# Reshaping a nanobody against a winged helix-turn-helix domain

The starting design is a 123-residue nanobody that rests all three of its binding loops (CDRs) on an acidic, partly hydrophobic patch of a winged helix-turn-helix domain-containing protein from Holdemanella. Every structure here is predicted, and every binding outcome is inferred from those models, with nothing measured.

Target sequence: MLKENIVDDSYLQFQDILLNKKEETLSCKNIKYQLSKYECSILSLLIRSELNTVPIWLVIEKVWQNMVDVDVKTVSLYISYVNRKLKALDSKAYIKFDEENIELCVNI

Starting nanobody: QVQLVESGGGLVQAGGSLRLSCAASGRTATLLAMAWFRQAPGKEREFVAAVLKSGSTKYADSVKGRFTISRDNAKNTVFLQMNSLKPEDTAVYYCAASIRYRLRTSEDYYDYWGQGTQVTVSS

The predicted pose of the binder on its target:
């Protein structure tokens, strides 16, 4: 029973997208794209967060884990990478960015 | 496009306390680290303390246990509470800010600087 209940910490779903954290892939409508480690970490953090919203400084702390000197511009760049992949997947999802927060949103 | 303005300096007796404030204005959301430096007459500017937007802090050994840095992110203000002041704490104190998220002690890490506020500790 306990062995069988550890099915799936690898997968996170939000609306029409499925994130596979183990393979670092993002899929929508049977189309799949590979993510970089940072792109995968950003989406994982957003999907798990309350209201799918995270302040920028926490994104840096969780994703880069204080390994490098990261600024808001670097976060913006990776958000743009994820958004391009979401658009290419024809997903309803997108990440809204301002200098304070990022938010995983649905565009209807 | 960031401006930093220090306040709260002045003359105080040894053993006394002062609280410095630094108000940031302009494009302040990008200020991920803020710090205090000081420069005594005839000396190089030296690191005092730094704080990240998370509240994590770093202190120079000479002030640890006596000084406390903090920040109010909503008001874009950083503070330095200075207790048990000594004459060797006499200096111009400078507020500094960085757009990068790390506690660093080198001056060149900080992108913006205030004009400084004089702190004088008398015997």
């Amino acid at each position: 029973m306990l062995k069988e209940n550890i099915v799936d910490d690898s997968y996170l779903q939000f609306q029409d997208i499925l994130l596979n954290k183990k393979e670092e892939t993002l899929s929508c409508k049977n189309i799949k794209y590979q993510l970089s480690k940072y792109e995968c970490s950003i989406l994982s953090l957003l999907i798990r967060s309350e209201l799918n919203t995270v302040p920028i400084w926490l994104v840096i702390e969780k994703v880069w884990q204080n390994m490098v000197d990261v600024d808001v511009k670097t976060v913006s760049l990776y958000i743009s990478y994820v958004n391009r992949k979401l658009k290419a997947l024809d997903s309803k999802a997108y990440i809204k960015f301002d200098e304070e927060n990022i938010e995983l949103c649905v565009n209807i | 496009q960031v401006q930093l303005v220090e306040s709260g300096g002045g003359l105080v007796q040894a053993g006394g306390s002062l609280r410095l404030s630094c108000a940031a204005s302009g494009r302040t959301a990008t200020l991920l680290a803020m710090a205090w430096f000081r420069q005594a007459p005839g000396k190089e500017r030296e690191f005092v303390a730094a704080v990240l937007k998370s509240g994590s802090t770093k202190y120079a050994d000479s002030v640890k246990g006596r000084f406390t840095i903090s920040r109010d992110n909503a008001k874009n203000t950083v503070f330095l509470q200075m207790n048990s002041l000594k004459p060797e704490d006499t200096a111009v104190y400078y507020c500094a800010a960085s757009i990068r998220y790390r506690l660093r002690t080198s001056e060149d890490y900080y992108d913006y600087w205030g004009q400084g506020t004089q702190v004088t500790v008398s015997s």

Numbering runs sequentially along each chain, without an antibody scheme. In CDR1, Arg27, Ala29, Thr30 and Leu32 cover the target's Val72, Glu99 and Glu100. In CDR2, Lys53 and Ser54 lean on target Trp57. In CDR3, Tyr101 lies against a target helix, while Arg100, Arg102, Arg104 and Tyr109 surround Asp69 in a target loop.

Each design modifies the parent sequence, meaning the best one so far.

## 1. Arg27 to Tyr, Thr30 to Lys, Arg102 to Val

Binder Arg27 and Arg102 form salt bridges with target Glu99 and Asp69 respectively, and Thr30 touches target Val72 and Glu99. What follows from replacing all three?

Predicted affinity falls, and the nanobody cannot be placed reliably. Losing the salt bridges may contribute, but the swaps cannot be judged separately.

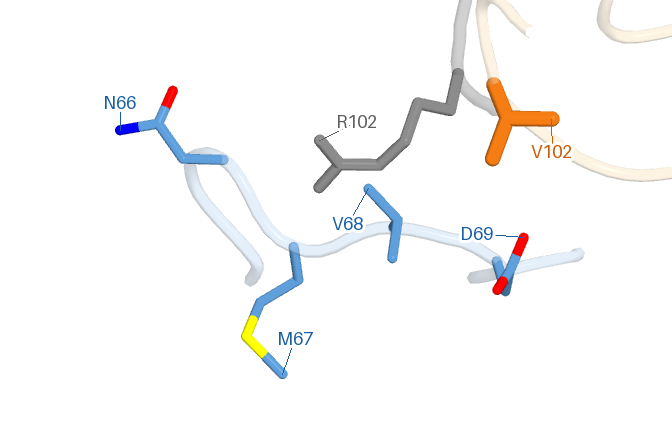
Arg102 to Val, with the old side chain gray, the new one orange, and target Asn66, Met67, Val68 and Asp69 blue. Here and below, any dashes link polar atoms that lie close in one sampled model; a bond that most other predictions lack is treated as absent in the text.

## 2. Ser54 to Tyr, Ile99 to Val, Arg100 to Phe

Binder Ser54 meets target Trp57, Ile99 grazes target Val70 through Val72, and Arg100 rests on target Asp69. How do two aromatic rings and a valine fare?

The design scores far below the parent sequence, with no dependable binding position. The rings may be hard to accommodate, though neither is tested alone here.

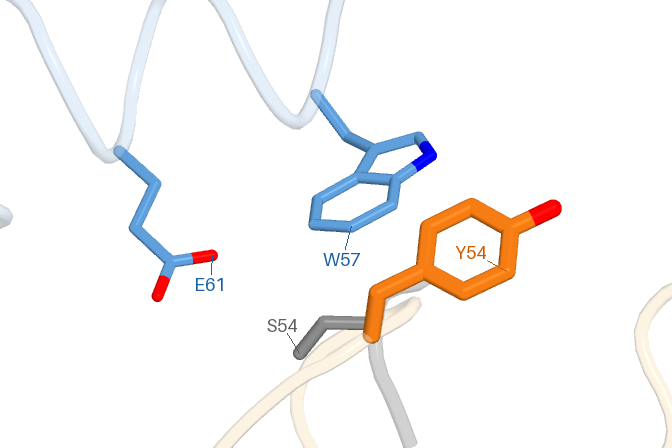
Ser54 to Tyr beside target Trp57 and Glu61.

## 3. Arg102 to Thr

Binder Arg102 pairs with target Asp69 and hydrogen-bonds to the backbone of target Asn66. What does a short, neutral side chain do here?

Predicted affinity rises, and this becomes the parent sequence. Thr102 gives up the salt bridge and backbone contact but hydrogen-bonds to Asp69. With other arginines already around that carboxylate, a compact donor may serve it with less crowding.

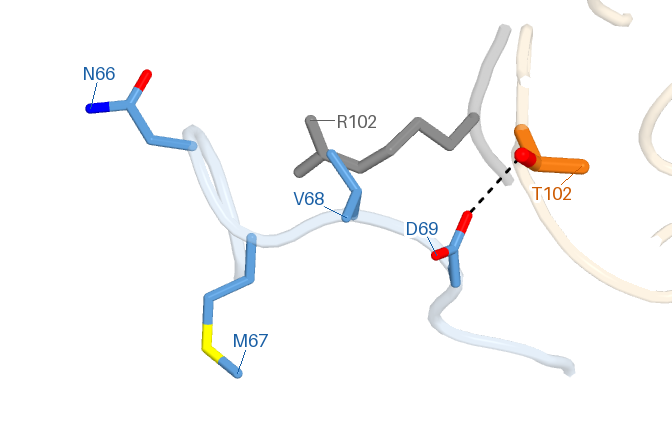
Arg102 to Thr alongside target Asn66 through Asp69.

## 4. Ala29 to Ser, Lys53 to Glu, Thr102 to Arg

Binder Ala29 touches target Glu99 and Glu100, Lys53 lies on target Trp57, and Thr102 bonds to target Asp69. Where does this combination land?

It scores far below the parent sequence and yields no trustworthy complex. Glu53 may be repelled by the acidic surface, but the design also undoes the previous gain, so the cause is uncertain.

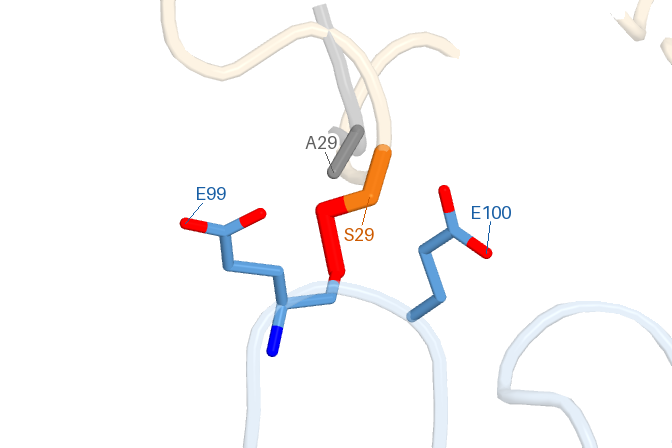
Ala29 to Ser near target Glu99 and Glu100.

## 5. Leu32 to Phe, Tyr101 to Leu, Arg104 to Met

Binder Tyr101 contacts target Trp57, Ile60 and Glu61, hydrogen-bonding to the last. Leu32 touches target Asp71 and Val72, and Arg104 pairs with target Asp69. What happens with nonpolar replacements?

Predicted affinity is much lower, and the binding geometry is unresolved. Leucine lacks tyrosine's flat ring and hydroxyl, a plausible cost, although the other swaps may share responsibility.

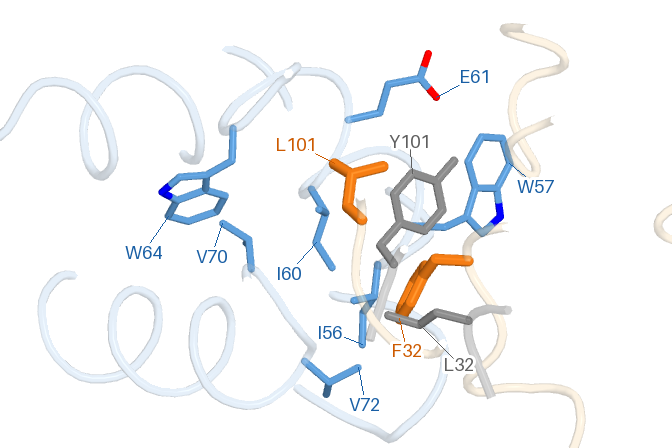
Tyr101 to Leu and Leu32 to Phe among target residues including Trp57, Ile60, Glu61 and Val72.

## 6. Thr30 to Ile, Ile99 to Thr, Thr102 to Arg

Binder Thr30 meets target Val72 and Glu99, Ile99 skims target Asp71 and Val72, and Thr102 bonds to target Asp69. What is the net effect of these swaps?

They are predicted to be tolerated, scoring about level, and the parent sequence stays. Ile30 keeps the Val72 contact, Thr99 remains peripheral, and Arg102 regains its bonds to target Asn66 and Asp69. Since arginine earlier scores below threonine at 102, the other swaps may compensate.

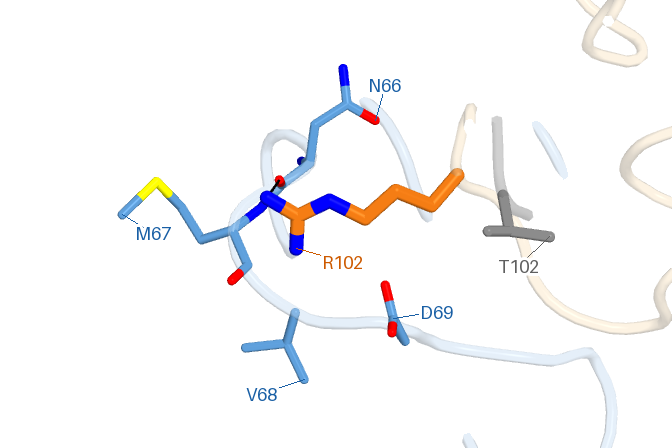
Thr102 to Arg with target Asn66 through Asp69.

## 7. Thr30 to Gly, Ser54 to Tyr, Tyr101 to Arg

Binder Thr30 sits against target Val72 and Glu99, Ser54 against target Trp57, and Tyr101 along the same helix. How does the model respond to changing them together?

The combination is predicted to be severely damaging, leaving no credible docked arrangement. Arginine could in principle pair with target Glu61, but probably replaces the ring poorly. Bulk at 54 is another suspect.

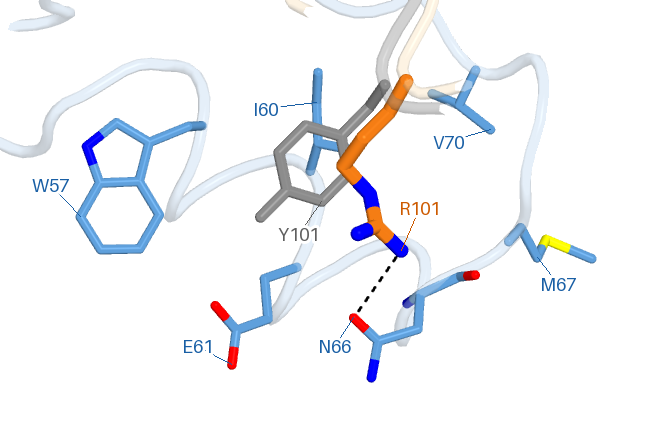
Tyr101 to Arg amid target residues including Trp57, Ile60, Glu61 and Val70.

## 8. Ala29 to Phe

Binder Ala29 tucks against target Glu99 and Glu100. What comes of enlarging it to phenylalanine?

Predicted affinity is lower. Phe29 still touches Glu99, but binder Arg27 loses its salt bridge and Thr30 loses contact with target Val72 and Glu99. The ring seems to displace its CDR1 neighbours, so one swap can cost contacts elsewhere.

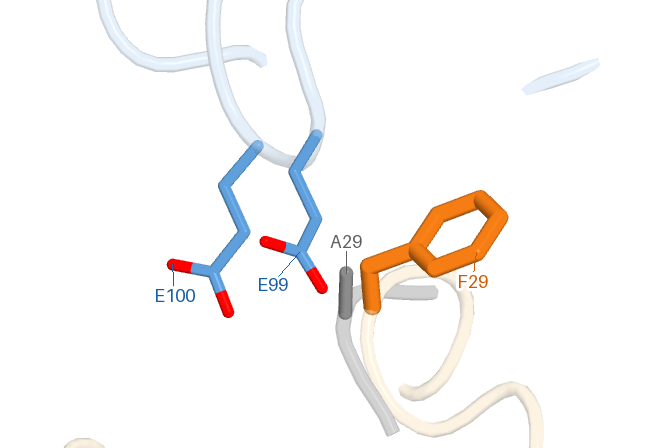
Ala29 to Phe next to target Glu99 and Glu100.

## 9. Thr30 to Gly, Ser54 to Arg, Ile99 to Leu

Binder Thr30 contacts target Val72 and Glu99, Ser54 adjoins target Trp57, and Ile99 hardly reaches the target. How does this more positively charged design compare?

It scores far below the parent sequence, and its placement is uncertain. Complementing the patch's charge is apparently insufficient: arginine may be too large at 54, and Gly30 may loosen CDR1.

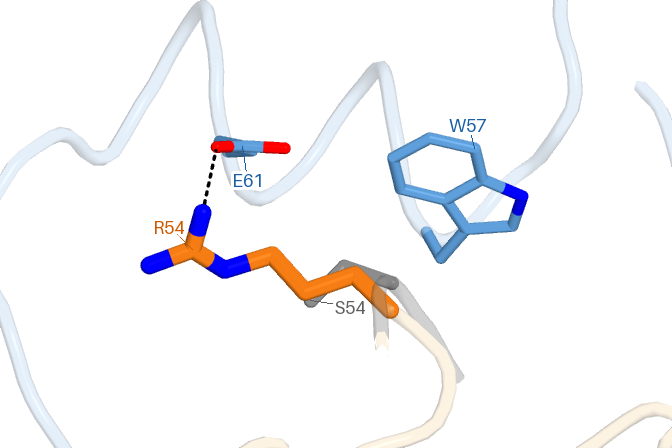
Ser54 to Arg by target Trp57 and Glu61.

## 10. Ser54 to Asp

What if binder Ser54, resting on target Trp57, alone becomes aspartate?

Predicted affinity falls sharply, and no reliable complex emerges. This position is therefore sensitive by itself. Repulsion from nearby target Glu61 and added size are both possible causes.

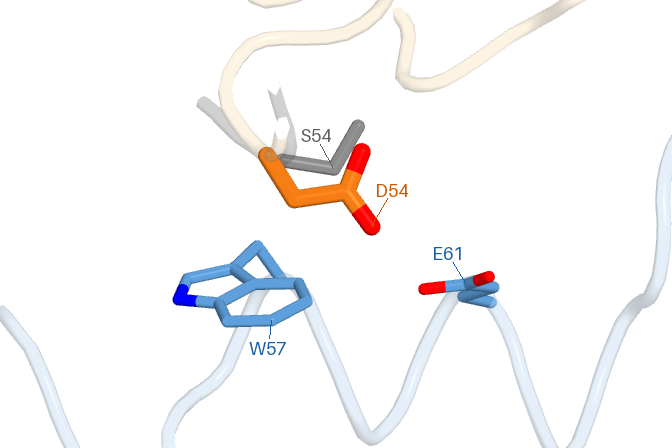
Ser54 to Asp with target Trp57 and Glu61.

## 11. Ser54 to Leu

How does uncharged, hydrophobic leucine do where binder Ser54 meets target Trp57?

This swap is also predicted to be severely damaging, again without a convincing pose. Leucine often suits a tryptophan neighbour and carries no charge to repel, so limited room is the simplest explanation covering both single swaps.

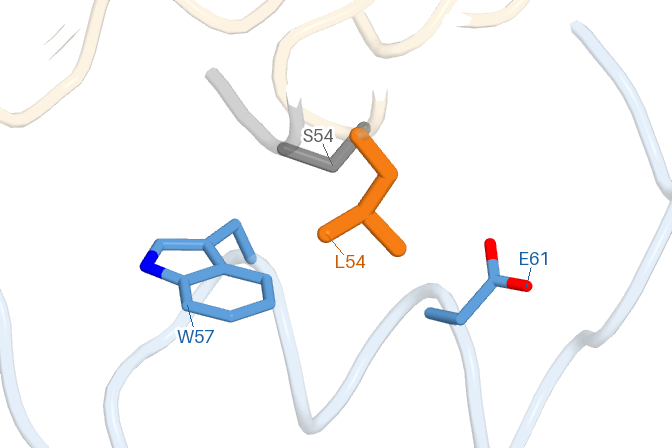
Ser54 to Leu near target Trp57 and Glu61.

## 12. Ser54 to Gly, Thr102 to Asn, Arg104 to Lys

Binder Ser54 touches target Trp57, while Thr102 hydrogen-bonds to target Asp69 and Arg104 forms a salt bridge with it. What do these three swaps produce?

The design scores above the parent sequence and replaces it. Gly54 only brushes target Trp57 and Glu61. Asn102 both bonds to and rests against Asp69, which Lys104 scarcely reaches. Binder Lys53 gains a salt bridge with target Glu100, perhaps because glycine lets CDR2 settle differently, though no swap can be credited individually.

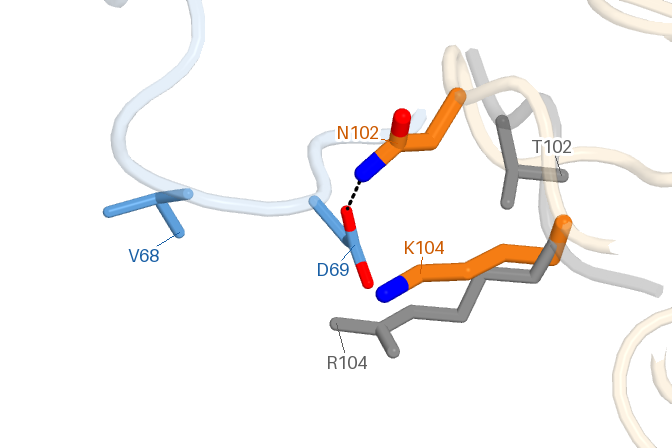
Thr102 to Asn and Arg104 to Lys beside target Val68 and Asp69.

## 13. Ala29 to Val

In the new parent sequence, binder Ala29 lies against target Glu99. What does a slightly larger, branched residue change?

Predicted affinity falls. Despite its size, Val29 makes only glancing contact with Glu99. As with phenylalanine, extra bulk probably keeps the loop from sitting close.

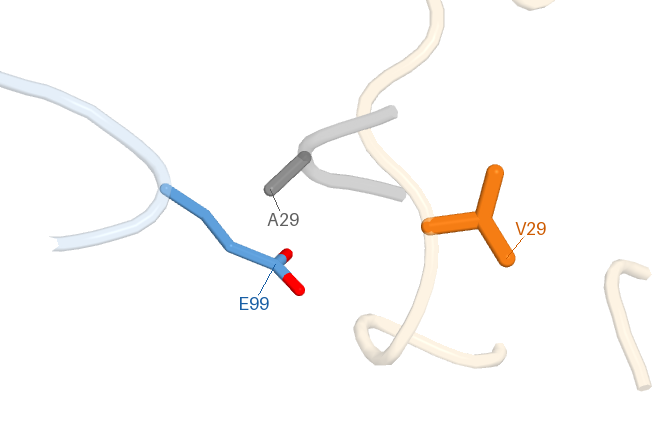
Ala29 to Val near target Glu99, with the old binder laid onto the new pose.

## 14. Arg27 to His, Thr30 to Asp, Tyr101 to Trp

Binder Arg27 pairs with target Glu99, Thr30 touches target Val72, and Tyr101 hydrogen-bonds to target Glu61. Which way does this design move?

It scores below the parent sequence. His27 has no stable target contact, Asp30 still meets Val72, and Trp101 covers the helix without bonding to Glu61. Binder Leu32 gains contact with target Ile60, but Lys53 loses its salt bridge. The lost polar interactions likely outweigh the added packing.

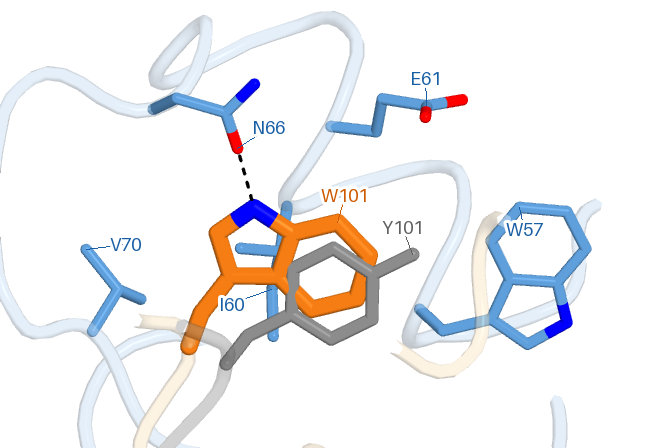
Tyr101 to Trp among target Trp57, Ile60, Glu61, Asn66 and Val70.

## 15. Ala29 to Ser, Gly54 to Ser, Asn102 to Arg

Binder Ala29 touches target Glu99, Gly54 grazes the target helix, and Asn102 bonds to target Asp69. What happens when a hydroxyl at 29 accompanies two restored starting residues?

Predicted affinity is lower. Yet Ser29 hydrogen-bonds to Glu99, Ser54 rests on target Trp57, and Arg102 forms a salt bridge with Asp69. These attractive-looking contacts do not explain the decline.

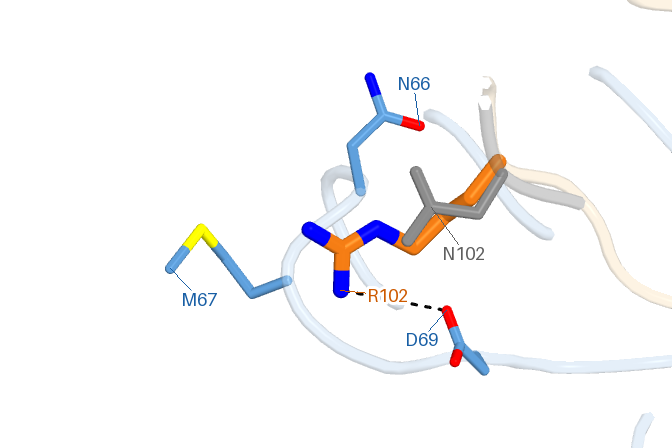
Asn102 to Arg with target Asn66, Met67 and Asp69.

## 16. Arg27 to Lys, Gly54 to Ala, Arg100 to Lys

Binder Arg27 pairs with target Glu99, Gly54 skims target Trp57 and Glu61, and Arg100 lies on target Asp69. How do three conservative swaps fare?

Predicted affinity falls steeply. Lys27 touches Glu99 without a salt bridge, Ala54 presses on Trp57 and Glu61, and Lys100 stays on Asp69. Binder Leu32, Lys53 and Tyr101 lose their interactions with target Val72, Glu100 and Trp57, respectively. The methyl at 54 may shift the interface, though the lysines could contribute too.

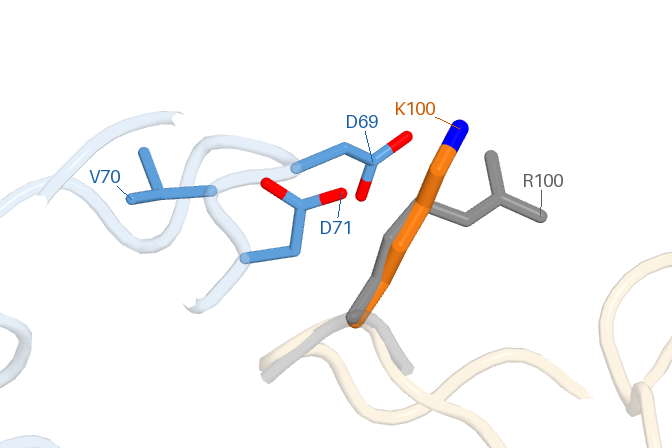
Arg100 to Lys beside target Asp69, Val70 and Asp71.

## 17. Tyr101 to Phe

Binder Tyr101 lies on the target helix and hydrogen-bonds to its Glu61. What is the effect of removing only the hydroxyl?

The swap is predicted to be damaging. Phe101 retains the packing against target Trp57, Ile60 and Glu61 and the backbone bond to target Val70. The hydrogen bond to Glu61 disappears, making it the likely source of tyrosine's advantage.

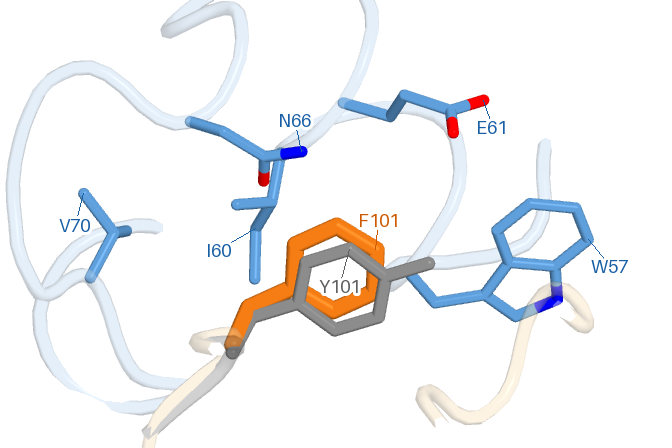
Tyr101 to Phe with target Trp57, Ile60, Glu61, Asn66 and Val70.

## 18. Lys104 to Gln

Binder Lys104 only just reaches target Asp69. Does removing its charge matter?

Predicted affinity is about unchanged, and the parent sequence is kept. Gln104 makes no lasting target contact, while binder Asn102 shifts its packing from target Asp69 to Val68. A charge at 104 appears dispensable in this setting.

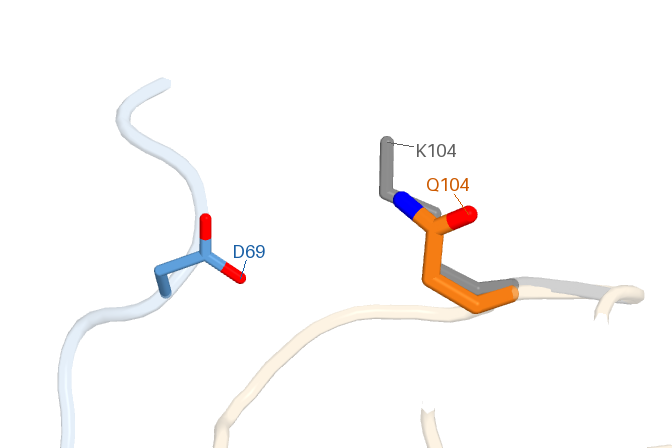
Lys104 to Gln near target Asp69.

## What this target wants from a binder

The best overall is design 12, which differs from the start by Ser54 to Gly, Arg102 to Asn and Arg104 to Lys. It scores far above the starting design, although its predicted interface is only moderately confident.

Final sequence: QVQLVESGGGLVQAGGSLRLSCAASGRTATLLAMAWFRQAPGKEREFVAAVLKGGSTKYADSVKGRFTISRDNAKNTVFLQMNSLKPEDTAVYYCAASIRYNLKTSEDYYDYWGQGTQVTVSS

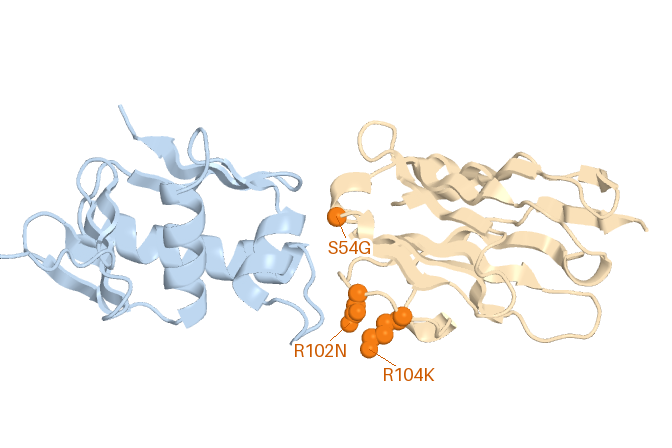
The final complex, with the target pale blue, the binder pale orange, and side chains that differ from the start as orange spheres.

The predictions favor tyrosine at binder position 101, with its ring against target Trp57 and Ile60, its hydroxyl bonded to target Glu61, and its backbone paired with target Val70. Around target Asp69, they favor a short, neutral hydrogen-bond donor at 102, asparagine or threonine, supported by binder Arg100 and Tyr109. Position 104 seems not to need a charge.

In CDR2, the preferred arrangement has glycine at 54 and Lys53 reaching target Glu100. In CDR1, it keeps a small alanine at 29, Arg27 paired with target Glu99, and Thr30 and Leu32 against target Val72. Evidence for Gly54 and for positions 27, 30, 32, 53 and 100 comes only from combined swaps, and Tyr109 is never varied.

The models argue against bulk at 29, larger or acidic residues at 54, and losing the hydroxyl at 101. Even on this acidic surface, they favor a close fit and well-placed hydrogen bonds over simply adding positive charge.